Tuning an antibody against a Lysobacter DUF3297 protein

The antibody in this post covers a mostly polar surface made of arginine-rich loops, a short helical stretch with acidic side chains, and parts of nearby strands. The surface belongs to a DUF3297 family protein from an unclassified Lysobacter, and the sequence used may be just one domain of it.

The target sequence: MTDAMPDRLSNDPRSKFYDEALLDRGIGVRFNGEDRTNIEEYCVSEGWVRVQVGRALDRRGQPMTMKIKGVVEPYLRAPEAE

The starting Fv, heavy and light: VH: EVQLVQSGAEVKKPGASVKVSCKASGYYFTNYHMYWVRQAPGQGLEWIGEIVTNNGAANFNEKFKSRATLTVDTSTSTAYLELSSLRSEDTAVYYCARSRGMYYWGQGTLVTVSS VL: DIQMTQSPSSLSASVGDRVTITCKASQNIDNGVAWFQQKPGKAPKGLIYSASNLHSGVPSRFSGSGSGTDFTLTISSLQPEDFATYYCQQFETGPLTFGQGTKVEIK

Predicted starting complex, target first:
């Protein structure tokens, strides 16, 4: 069984695309060839990410997001070396 | 393993301020937000606020909004709660907890406010 | 603010019993509820998020159900280490609020 990244993954525990075990391993996302921080959700097949809108929070205390289309390449981060 | 290690117990006089630290390890700090919760002796849990660790946005229980400050230092993976204008009813154990279900909590910091 | 009301406030049960704790929200919170366990002298520990999802590492005898306003935490076969106070907490909207707690005592 491979550790392939899912097509879609969300930081929102209310989402059906939330995967606690995978998120705990540490993930990164390259968007249009560049690493992006501040991504709350991605979808590879549909080609988008949801990025934080400044410092805005919704009524649940979660970052407000907007969808940006592009090439999405999620990956598992290497374990932090000691 | 994920660990949240808080600063030690504090004894304060009314009117003073306290700053509690919460050092995170075992995960990528900016991937998760940090909640702060307190528990007065023999009482239940009370949410103070939360901070988005990658940008510093914070949101508070209105009860604490005028007296509480949440900050983070991403270079040390440490979150801070500062509570000013302390009163005796602020005597409690203060906890940090990592977002997404709050499965991981710090060990707690007892703050005692007495004359 | 959304009030979370737990039932019962306390209960005593024997090892092996099925234990059910309920939590009622003062307004619809969809599945925005979490459950916590706190043993005496210890920090709370998360059990359930989003009404029914078990945190990794939590024993499978714990389960959660419900949506809207009525939520349930169930321990299918109570163990001696389950002596604790249990809290529900809503995270649908700020301020985040906890139920008053349910103390579970082992006979």
């Amino acid at each position: 069984m491979t550790d392939a990244m899912p097509d879609r993954l969300s930081n929102d525990p209310r989402s059906k695309f939330y995967d606690e075990a995978l998120l705990d391993r540490g993930i990164g996302v390259r968007f249009n060839g560049e690493d992006r921080t501040n991504i709350e959700e991605y979808c590879v097949s549909e080609g988008w990410v949801r990025v934080q809108v400044g410092r805005a929070l919704d009524r649940r205390g979660q970052p407000m997001t907007m969808k940006i289309k592009g090439v999405v390449e999620p990956y598992l981060r290497a374990p932090e070396a000691e | 393993e994920v660990q949240l290690v808080q600063s030690g117990a504090e004894v304060k006089k009314p009117g003073a301020s306290v700053k509690v630290s919460c050092k995170a390890s075992g995960y990528y700090f900016t991937n998760y937000h940090m909640y702060w919760v307190r528990q007065a002796p023999g009482q239940g849990l009370e949410w103070i606020g939360e901070i988005v660790t990658n940008n510093g946005a914070a949101n508070f229980n209105e009860k604490f909004k005028s007296r509480a400050t949440l900050t983070v230092d991403t270079s040390t993976s440490t979150a801070y709660l500062e509570l000013s204008s302390l009163r005796s009813e602020d005597t409690a154990v203060y906890y940090c907890a990592r977002s997404r279900g709050m499965y991981y909590w710090g060990q707690g910091t007892l703050v005692t406010v007495s004359s | 603010d959304i009030q979370m009301t737990q039932s019962p406030s306390s209960l005593s049960a024997s090892v092996g019993d099925r234990v059910t704790i309920t939590c009622k929200a003062s307004q619809n919170i969809d599945n925005g509820v979490a459950w916590f366990q706190q043993k005496p002298g210890k920090a709370p520990k998360g059990l359930i998020y989003s009404a029914s999802n078990l945190h990794s590492g939590v024993p499978s005898r714990f389960s959660g159900s419900g949506s809207g306003t009525d939520f349930t935490l169930t321990i299918s076969s109570l163990q001696p280490e389950d002596f604790a106070t249990y809290y529900c907490q809503q995270f649908e909207t700020g301020p985040l609020t906890f139920g008053q707690g349910t103390k579970v005592e082992i006979k």

All structures and binding effects here are computed, and would need experiments to confirm them. Antibody residues are marked heavy or light and numbered sequentially along each chain, while unmarked residues belong to the target. Each step is made on the current lead, initially the starting Fv, and compared with it.

We begin with heavy Y104L, light Y49N and light S56D. Heavy Y104 has no lasting contact, light Y49 rests against P13 and Y18, and the backbone of light S56 hydrogen-bonds to E20. Real talk, is this bad news for binding? Yes, predicted binding suffers badly. Light N49 only grazes P13, and light D56 loses the E20 bond. An acid may be unwelcome so near E20, though the three effects cannot be separated.

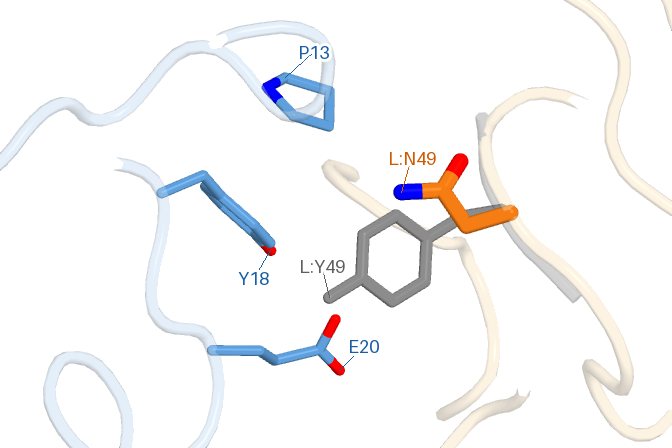
Light Y49N near P13, Y18 and E20, with the old side chain gray, the new one orange and target residues blue. In every panel, a dashed line is a polar contact in that particular model; the discussion ignores those that don't recur across predictions.

Are heavy Y28M, heavy E50Q and light Y49L tolerated? Heavy Y28 lies against G26 and R77 and bonds to the A78 backbone, heavy E50 touches G61, and light Y49 covers P13 and Y18. Yes, predicted affinity is about unchanged, and the lead stays. Heavy M28 still meets G26 and R77, heavy Q50 bonds to the G61 backbone, and light L49 merely brushes P13. Neither tyrosine looks indispensable.

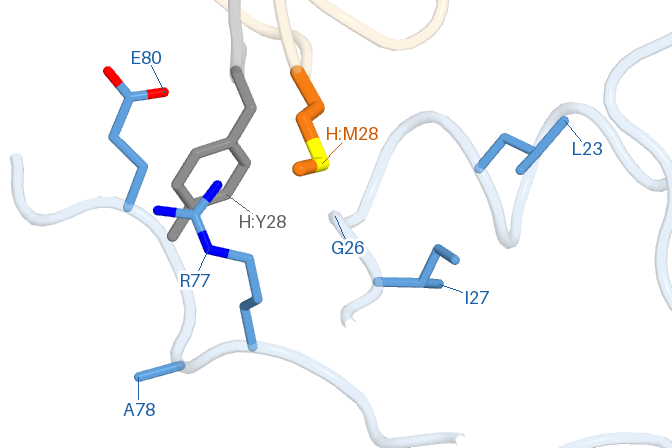
Heavy Y28M beside G26, R77 and A78.

Heavy V52 sits against P63, much as light Y49 does against P13. Should heavy V52T and light Y49I go into affinity maturation? No, they seem to undermine predicted binding severely, and no reliable complex emerges. Threonine may put a hydroxyl where proline prefers hydrocarbon, but the isoleucine could also be responsible.

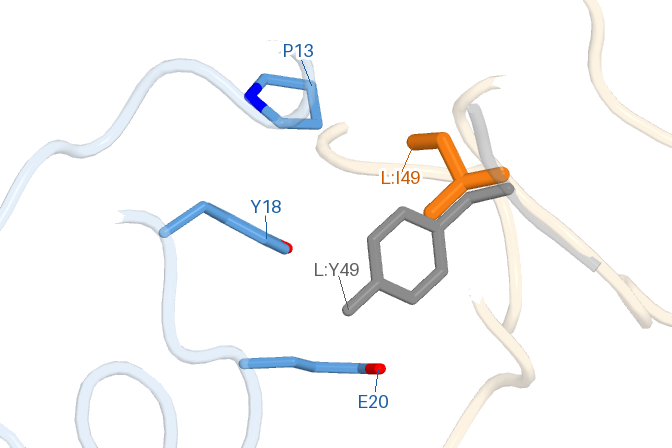
Light Y49I with P13, Y18 and E20.

Heavy G56 hydrogen-bonds to R55 through its backbone. Which direction does binding move with heavy G56M? Upward, in the prediction, and this becomes the current lead. The methionine only skims R55 and the bond is gone, so the contacts do not explain the gain.

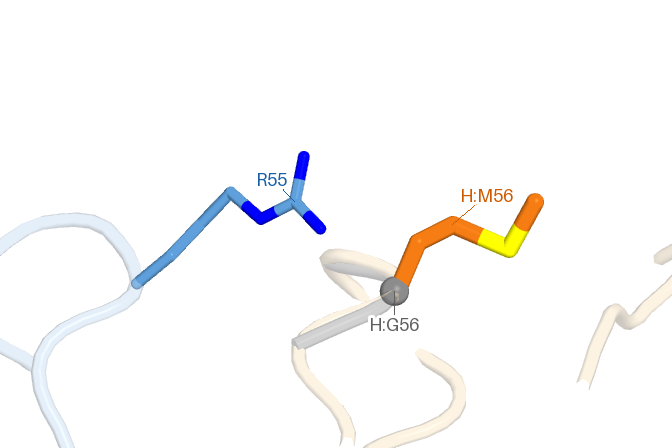
Heavy G56M next to R55.

Next come heavy N31Q, heavy R100E and light G94W. Heavy N31 grazes G26, I27 and R77, heavy R100 lies against and bonds to N11 and Y18, and light G94 pairs backbones with R59. Is this trio bad news? Yes, modelled binding falls sharply, with no convincing docked arrangement. Reversing a well-connected charge is a plausible cause, as is the bulk of tryptophan.

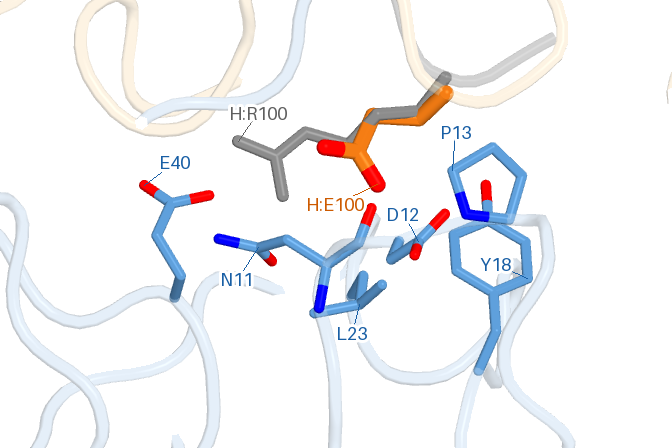
Heavy R100E among N11, Y18 and E40.

Light L96 makes no steady contact with the target. Is light L96Y tolerated without loss of affinity? No, predicted affinity drops. The tyrosine leans on R60 and bonds to the R60 and G61 backbones, but the bond between light G94 and R59 disappears. The new contacts may come at the cost of a better fit between these loops.

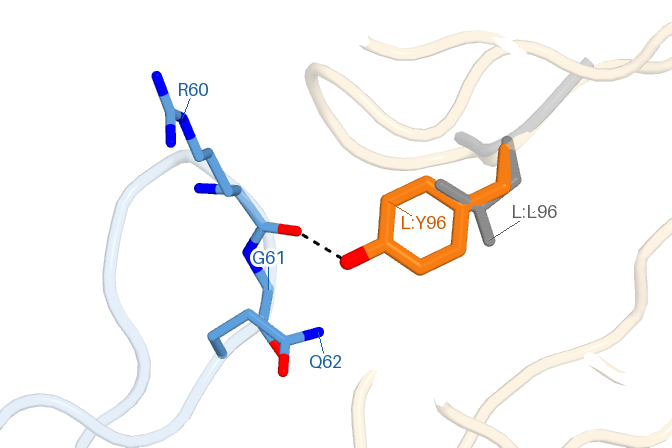
Light L96Y beside R60, G61 and Q62.

Do heavy N55G, light Y49F and light S50P belong in a maturation round? Heavy N55 hydrogen-bonds to Q52, G54 and R55, light Y49 touches P13 and Y18, and light S50 bonds to the P13 backbone. No, the predicted loss is large and the antibody cannot be placed reliably. Glycine and proline both remove side-chain hydrogen bonding and alter backbone flexibility, so either could matter.

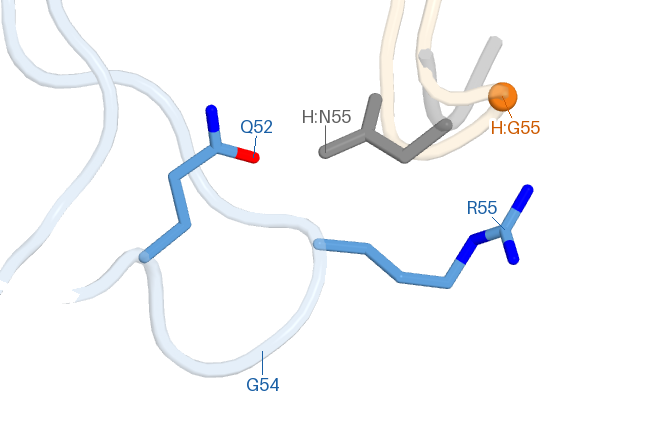
Heavy N55G with Q52, G54 and R55.

Heavy Y104 now brushes D24, light G32 brushes R14, and light S50 holds the P13 backbone. Which way does binding go with heavy Y104F, light G32K and light S50N? Downward, by the computed estimate. Heavy F104 drifts out of contact, light N50 loses the P13 bond, and light K32 presses against R14, which loses its bonds to light I29 and light N31. A lysine beside that arginine plausibly unsettles it.

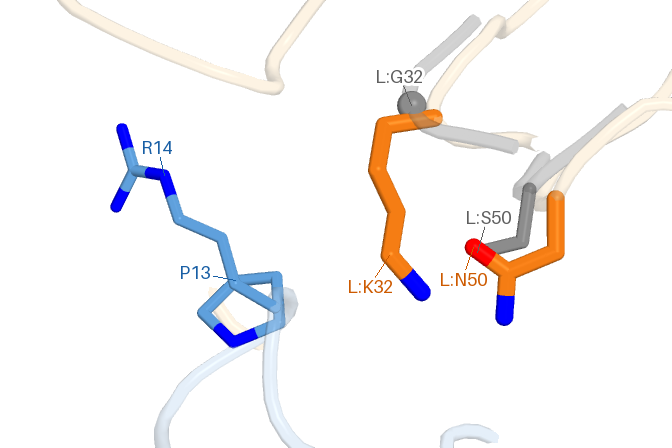
Light S50N and light G32K near P13 and R14, with the old binder laid onto the new pose.

Light N31 hydrogen-bonds to R14. Is light N31D bad news for binding? Yes, predicted binding suffers greatly, and no trustworthy complex forms. An acid facing an arginine sounds attractive, and the contacts do not explain this result. Still, the mutation comes alone, so the preference for the neutral amide over aspartate is clear.

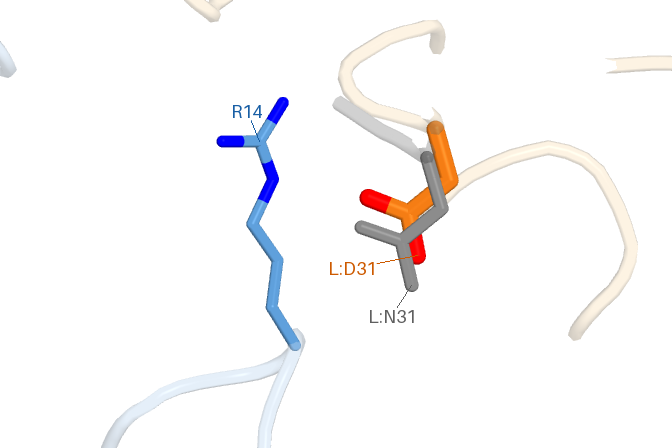
Light N31D facing R14.

Heavy R98 forms a salt bridge with D24, and light E92 does so with R14 and R60. Can the lead tolerate heavy R98V and light E92Q? No, much of the predicted affinity is lost, along with any dependable placement. Both mutations erase a complementary charge, which probably explains the loss, although their shares are unknown.

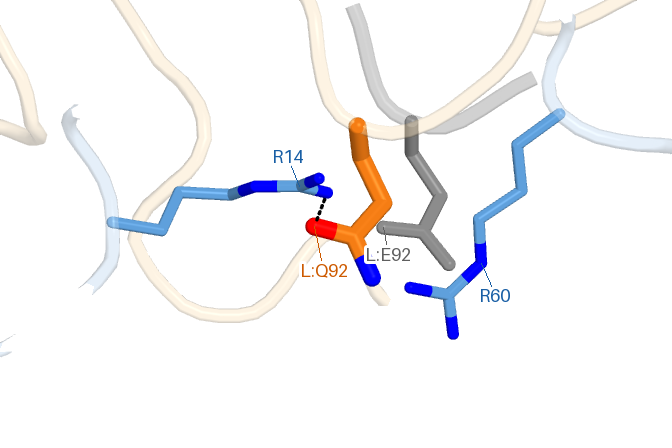
Light E92Q with R14 and R60.

Heavy N59 rests on L57, while heavy R100 engages N11 and Y18. Should heavy N59L and heavy R100Y go forward into maturation? No, they are expected to weaken binding greatly, and the docking is again uncertain. As with the earlier glutamate, the site may miss arginine's reach and charge, but heavy R100 never changes alone in these steps.

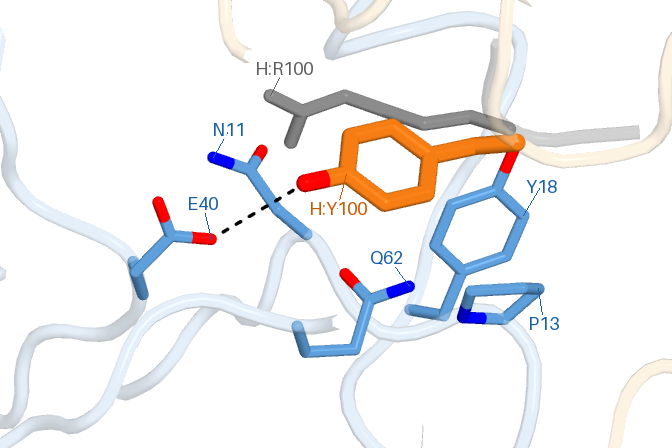
Heavy R100Y among N11, Y18 and E40.

Where does binding head with heavy Y28F and heavy Y35N? Heavy Y28 lies on G26 and R77, and heavy Y35 just reaches Q62. Steeply downward, the prediction says. Heavy F28 trades G26 for E80, heavy N35 loses touch, and light chain bonds to R14 and E20 vanish. Since methionine was tolerated at heavy 28, I suspect that shrinking heavy Y35 disturbs how the two chains sit together.

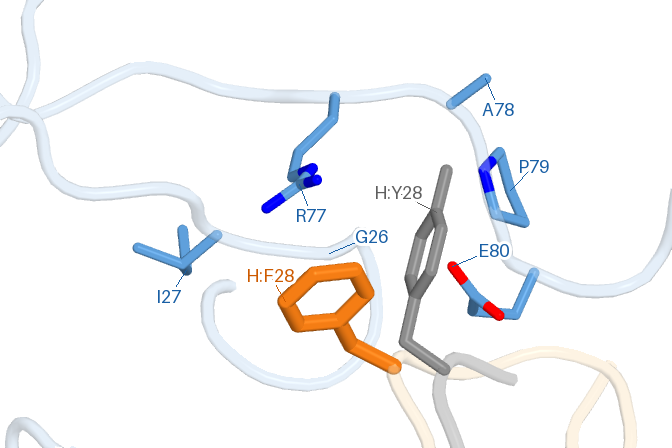
Heavy Y28F near G26, R77 and E80.

Heavy N54 bonds to Q52, light Y49 meets P13 and Y18, and light H55 nestles against and bonds to E20. Do heavy N54H, light Y49K and light H55F spell trouble? Yes, computed binding is far weaker. Heavy H54 settles against T37 and N38 instead, and neither new light residue keeps steady contact. Losing polar partners on both sides of the site may add up.

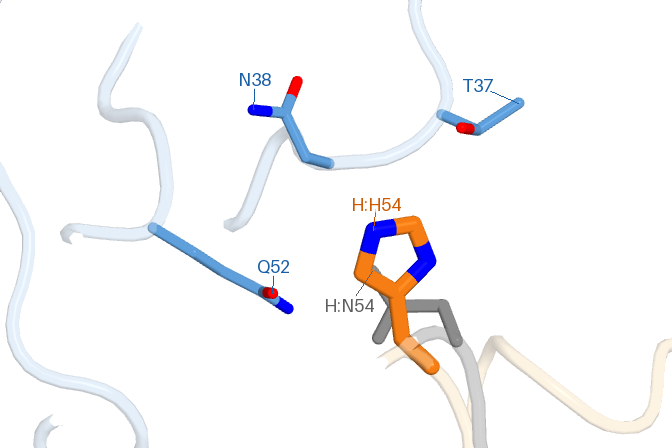
Heavy N54H with T37, N38 and Q52.

The backbone of light I29 bonds to R14, light G32 grazes that arginine, and light S50 bonds to P13. Does affinity survive light I29G, light G32Y and light S50H? No, it is predicted to plunge, with no credible binding position. Larger residues may crowd P13 and R14, and glycine may loosen the antibody loop.

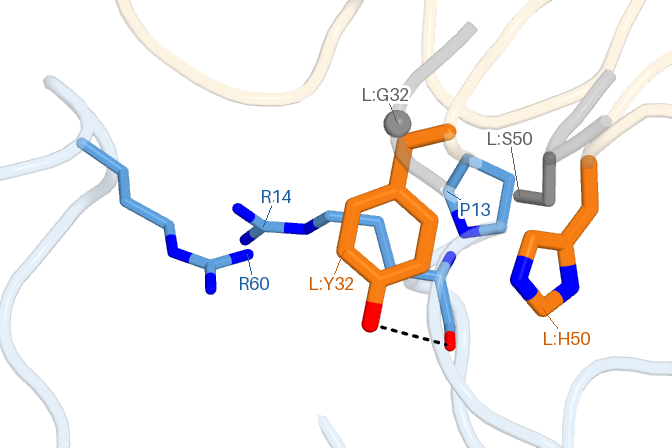
Light S50H and light G32Y around P13, R14 and R60.

Should heavy Y32F, heavy M102E and light L96Y enter the maturation round? Heavy Y32 bonds to the backbone of L23 and D24, while heavy M102 and light L96 lack steady contacts. Yes, they boost predicted binding, and all three join the lead. Heavy F32 lies against E20, L23 and D24, heavy E102 makes a backbone bond to E20 despite their like charges, and light Y96 bonds to R60 and Q62. Light H55 lets go of E20. The tyrosine hurt on its own, so a closer heavy chain fit on the helix is the likelier benefit, though neither heavy mutation is isolated.

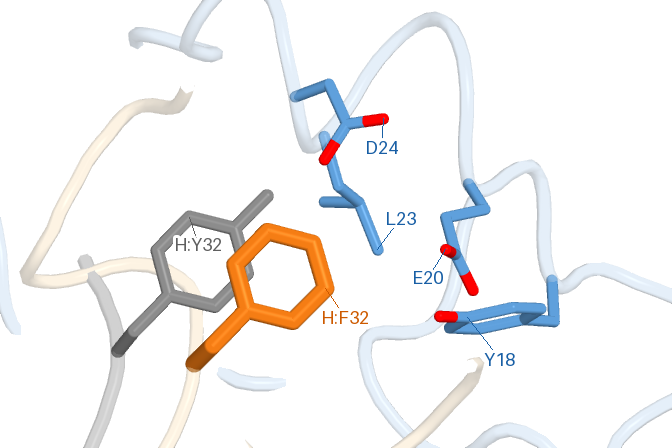
Heavy Y32F against E20, L23 and D24.

Heavy M56 skims R55, and light Y96 engages R60 and Q62. Which direction does binding take with heavy M56G and light Y96R? Upward, as modelled, and the lead takes both. The restored glycine only brushes R55 and the arginine only brushes Q62, but light G94 regains its backbone bond to R59. That recovery may explain the gain, mirroring what happened with light L96Y alone.

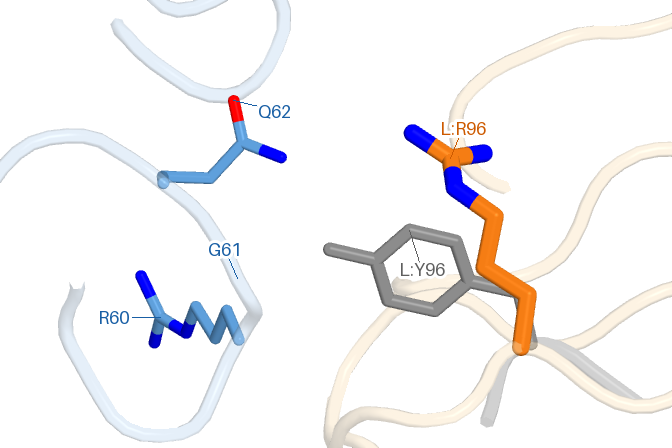
Light Y96R beside R60, G61 and Q62.

Light Y49 now rests on P13 without Y18, and light G94 pairs backbones with R59. Are light Y49D and light G94Q bad news? No, the predicted effect is about neutral, and the lead stays. Light D49 leaves the target, while light Q94 keeps the R59 bond and adds contact with R60 and G61. Heavy chain bonds to Q62 lapse, so gains and losses may cancel.

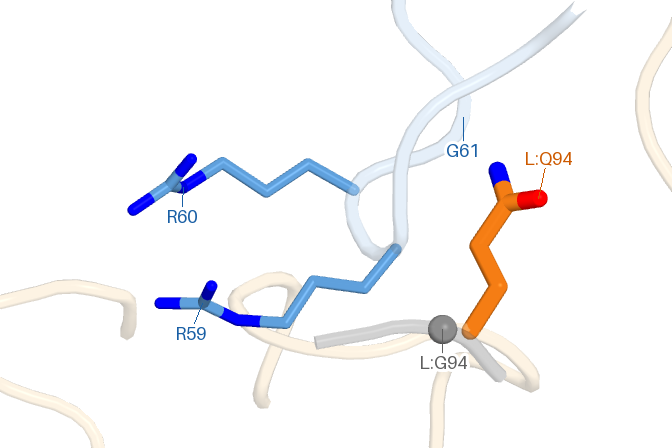
Light G94Q along R59, R60 and G61.

The best design carries heavy Y32F, heavy M102E and light L96R, with heavy 56 back to glycine. It is predicted to bind far better than the start, and its modelled interface is confident.

Its sequence: VH: EVQLVQSGAEVKKPGASVKVSCKASGYYFTNFHMYWVRQAPGQGLEWIGEIVTNNGAANFNEKFKSRATLTVDTSTSTAYLELSSLRSEDTAVYYCARSRGEYYWGQGTLVTVSS VL: DIQMTQSPSSLSASVGDRVTITCKASQNIDNGVAWFQQKPGKAPKGLIYSASNLHSGVPSRFSGSGSGTDFTLTISSLQPEDFATYYCQQFETGPRTFGQGTKVEIK

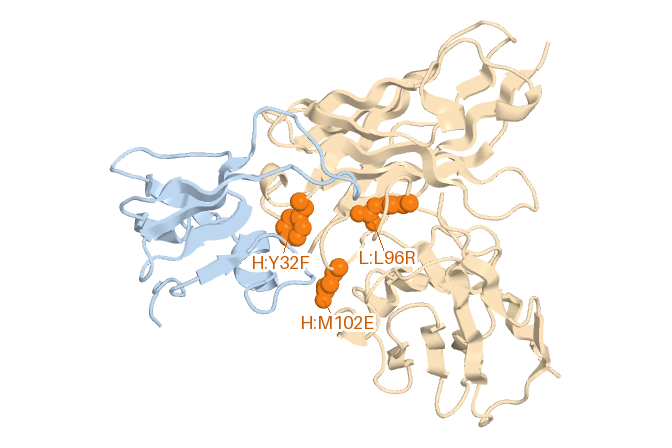
The whole final complex, with the target pale blue, the antibody pale orange and side chains that differ from the start as orange spheres.

So what does this target want? The predictions favor complementary charges, with heavy R98 facing E20 and D24, heavy R100 reaching N11, Y18 and E40, and light E92 meeting R14, R59 and R60. They favor neutral amides at light 31 for R14 and at heavy 54 and 55 for Q52. Nonpolar side chains suit heavy 52 on P63 and heavy 32 on the helix, where phenylalanine works together with heavy E102. Light 94 should keep its backbone bond to R59, which light R96 permits. Heavy 28 and light 49 can accept some substitutions.

The predictions argue against aspartate at light 31, tyrosine at light 96, bulk at light 32 and 50, and removal of the paired charges. Only the first two rest on single mutations, so the others are more tentative.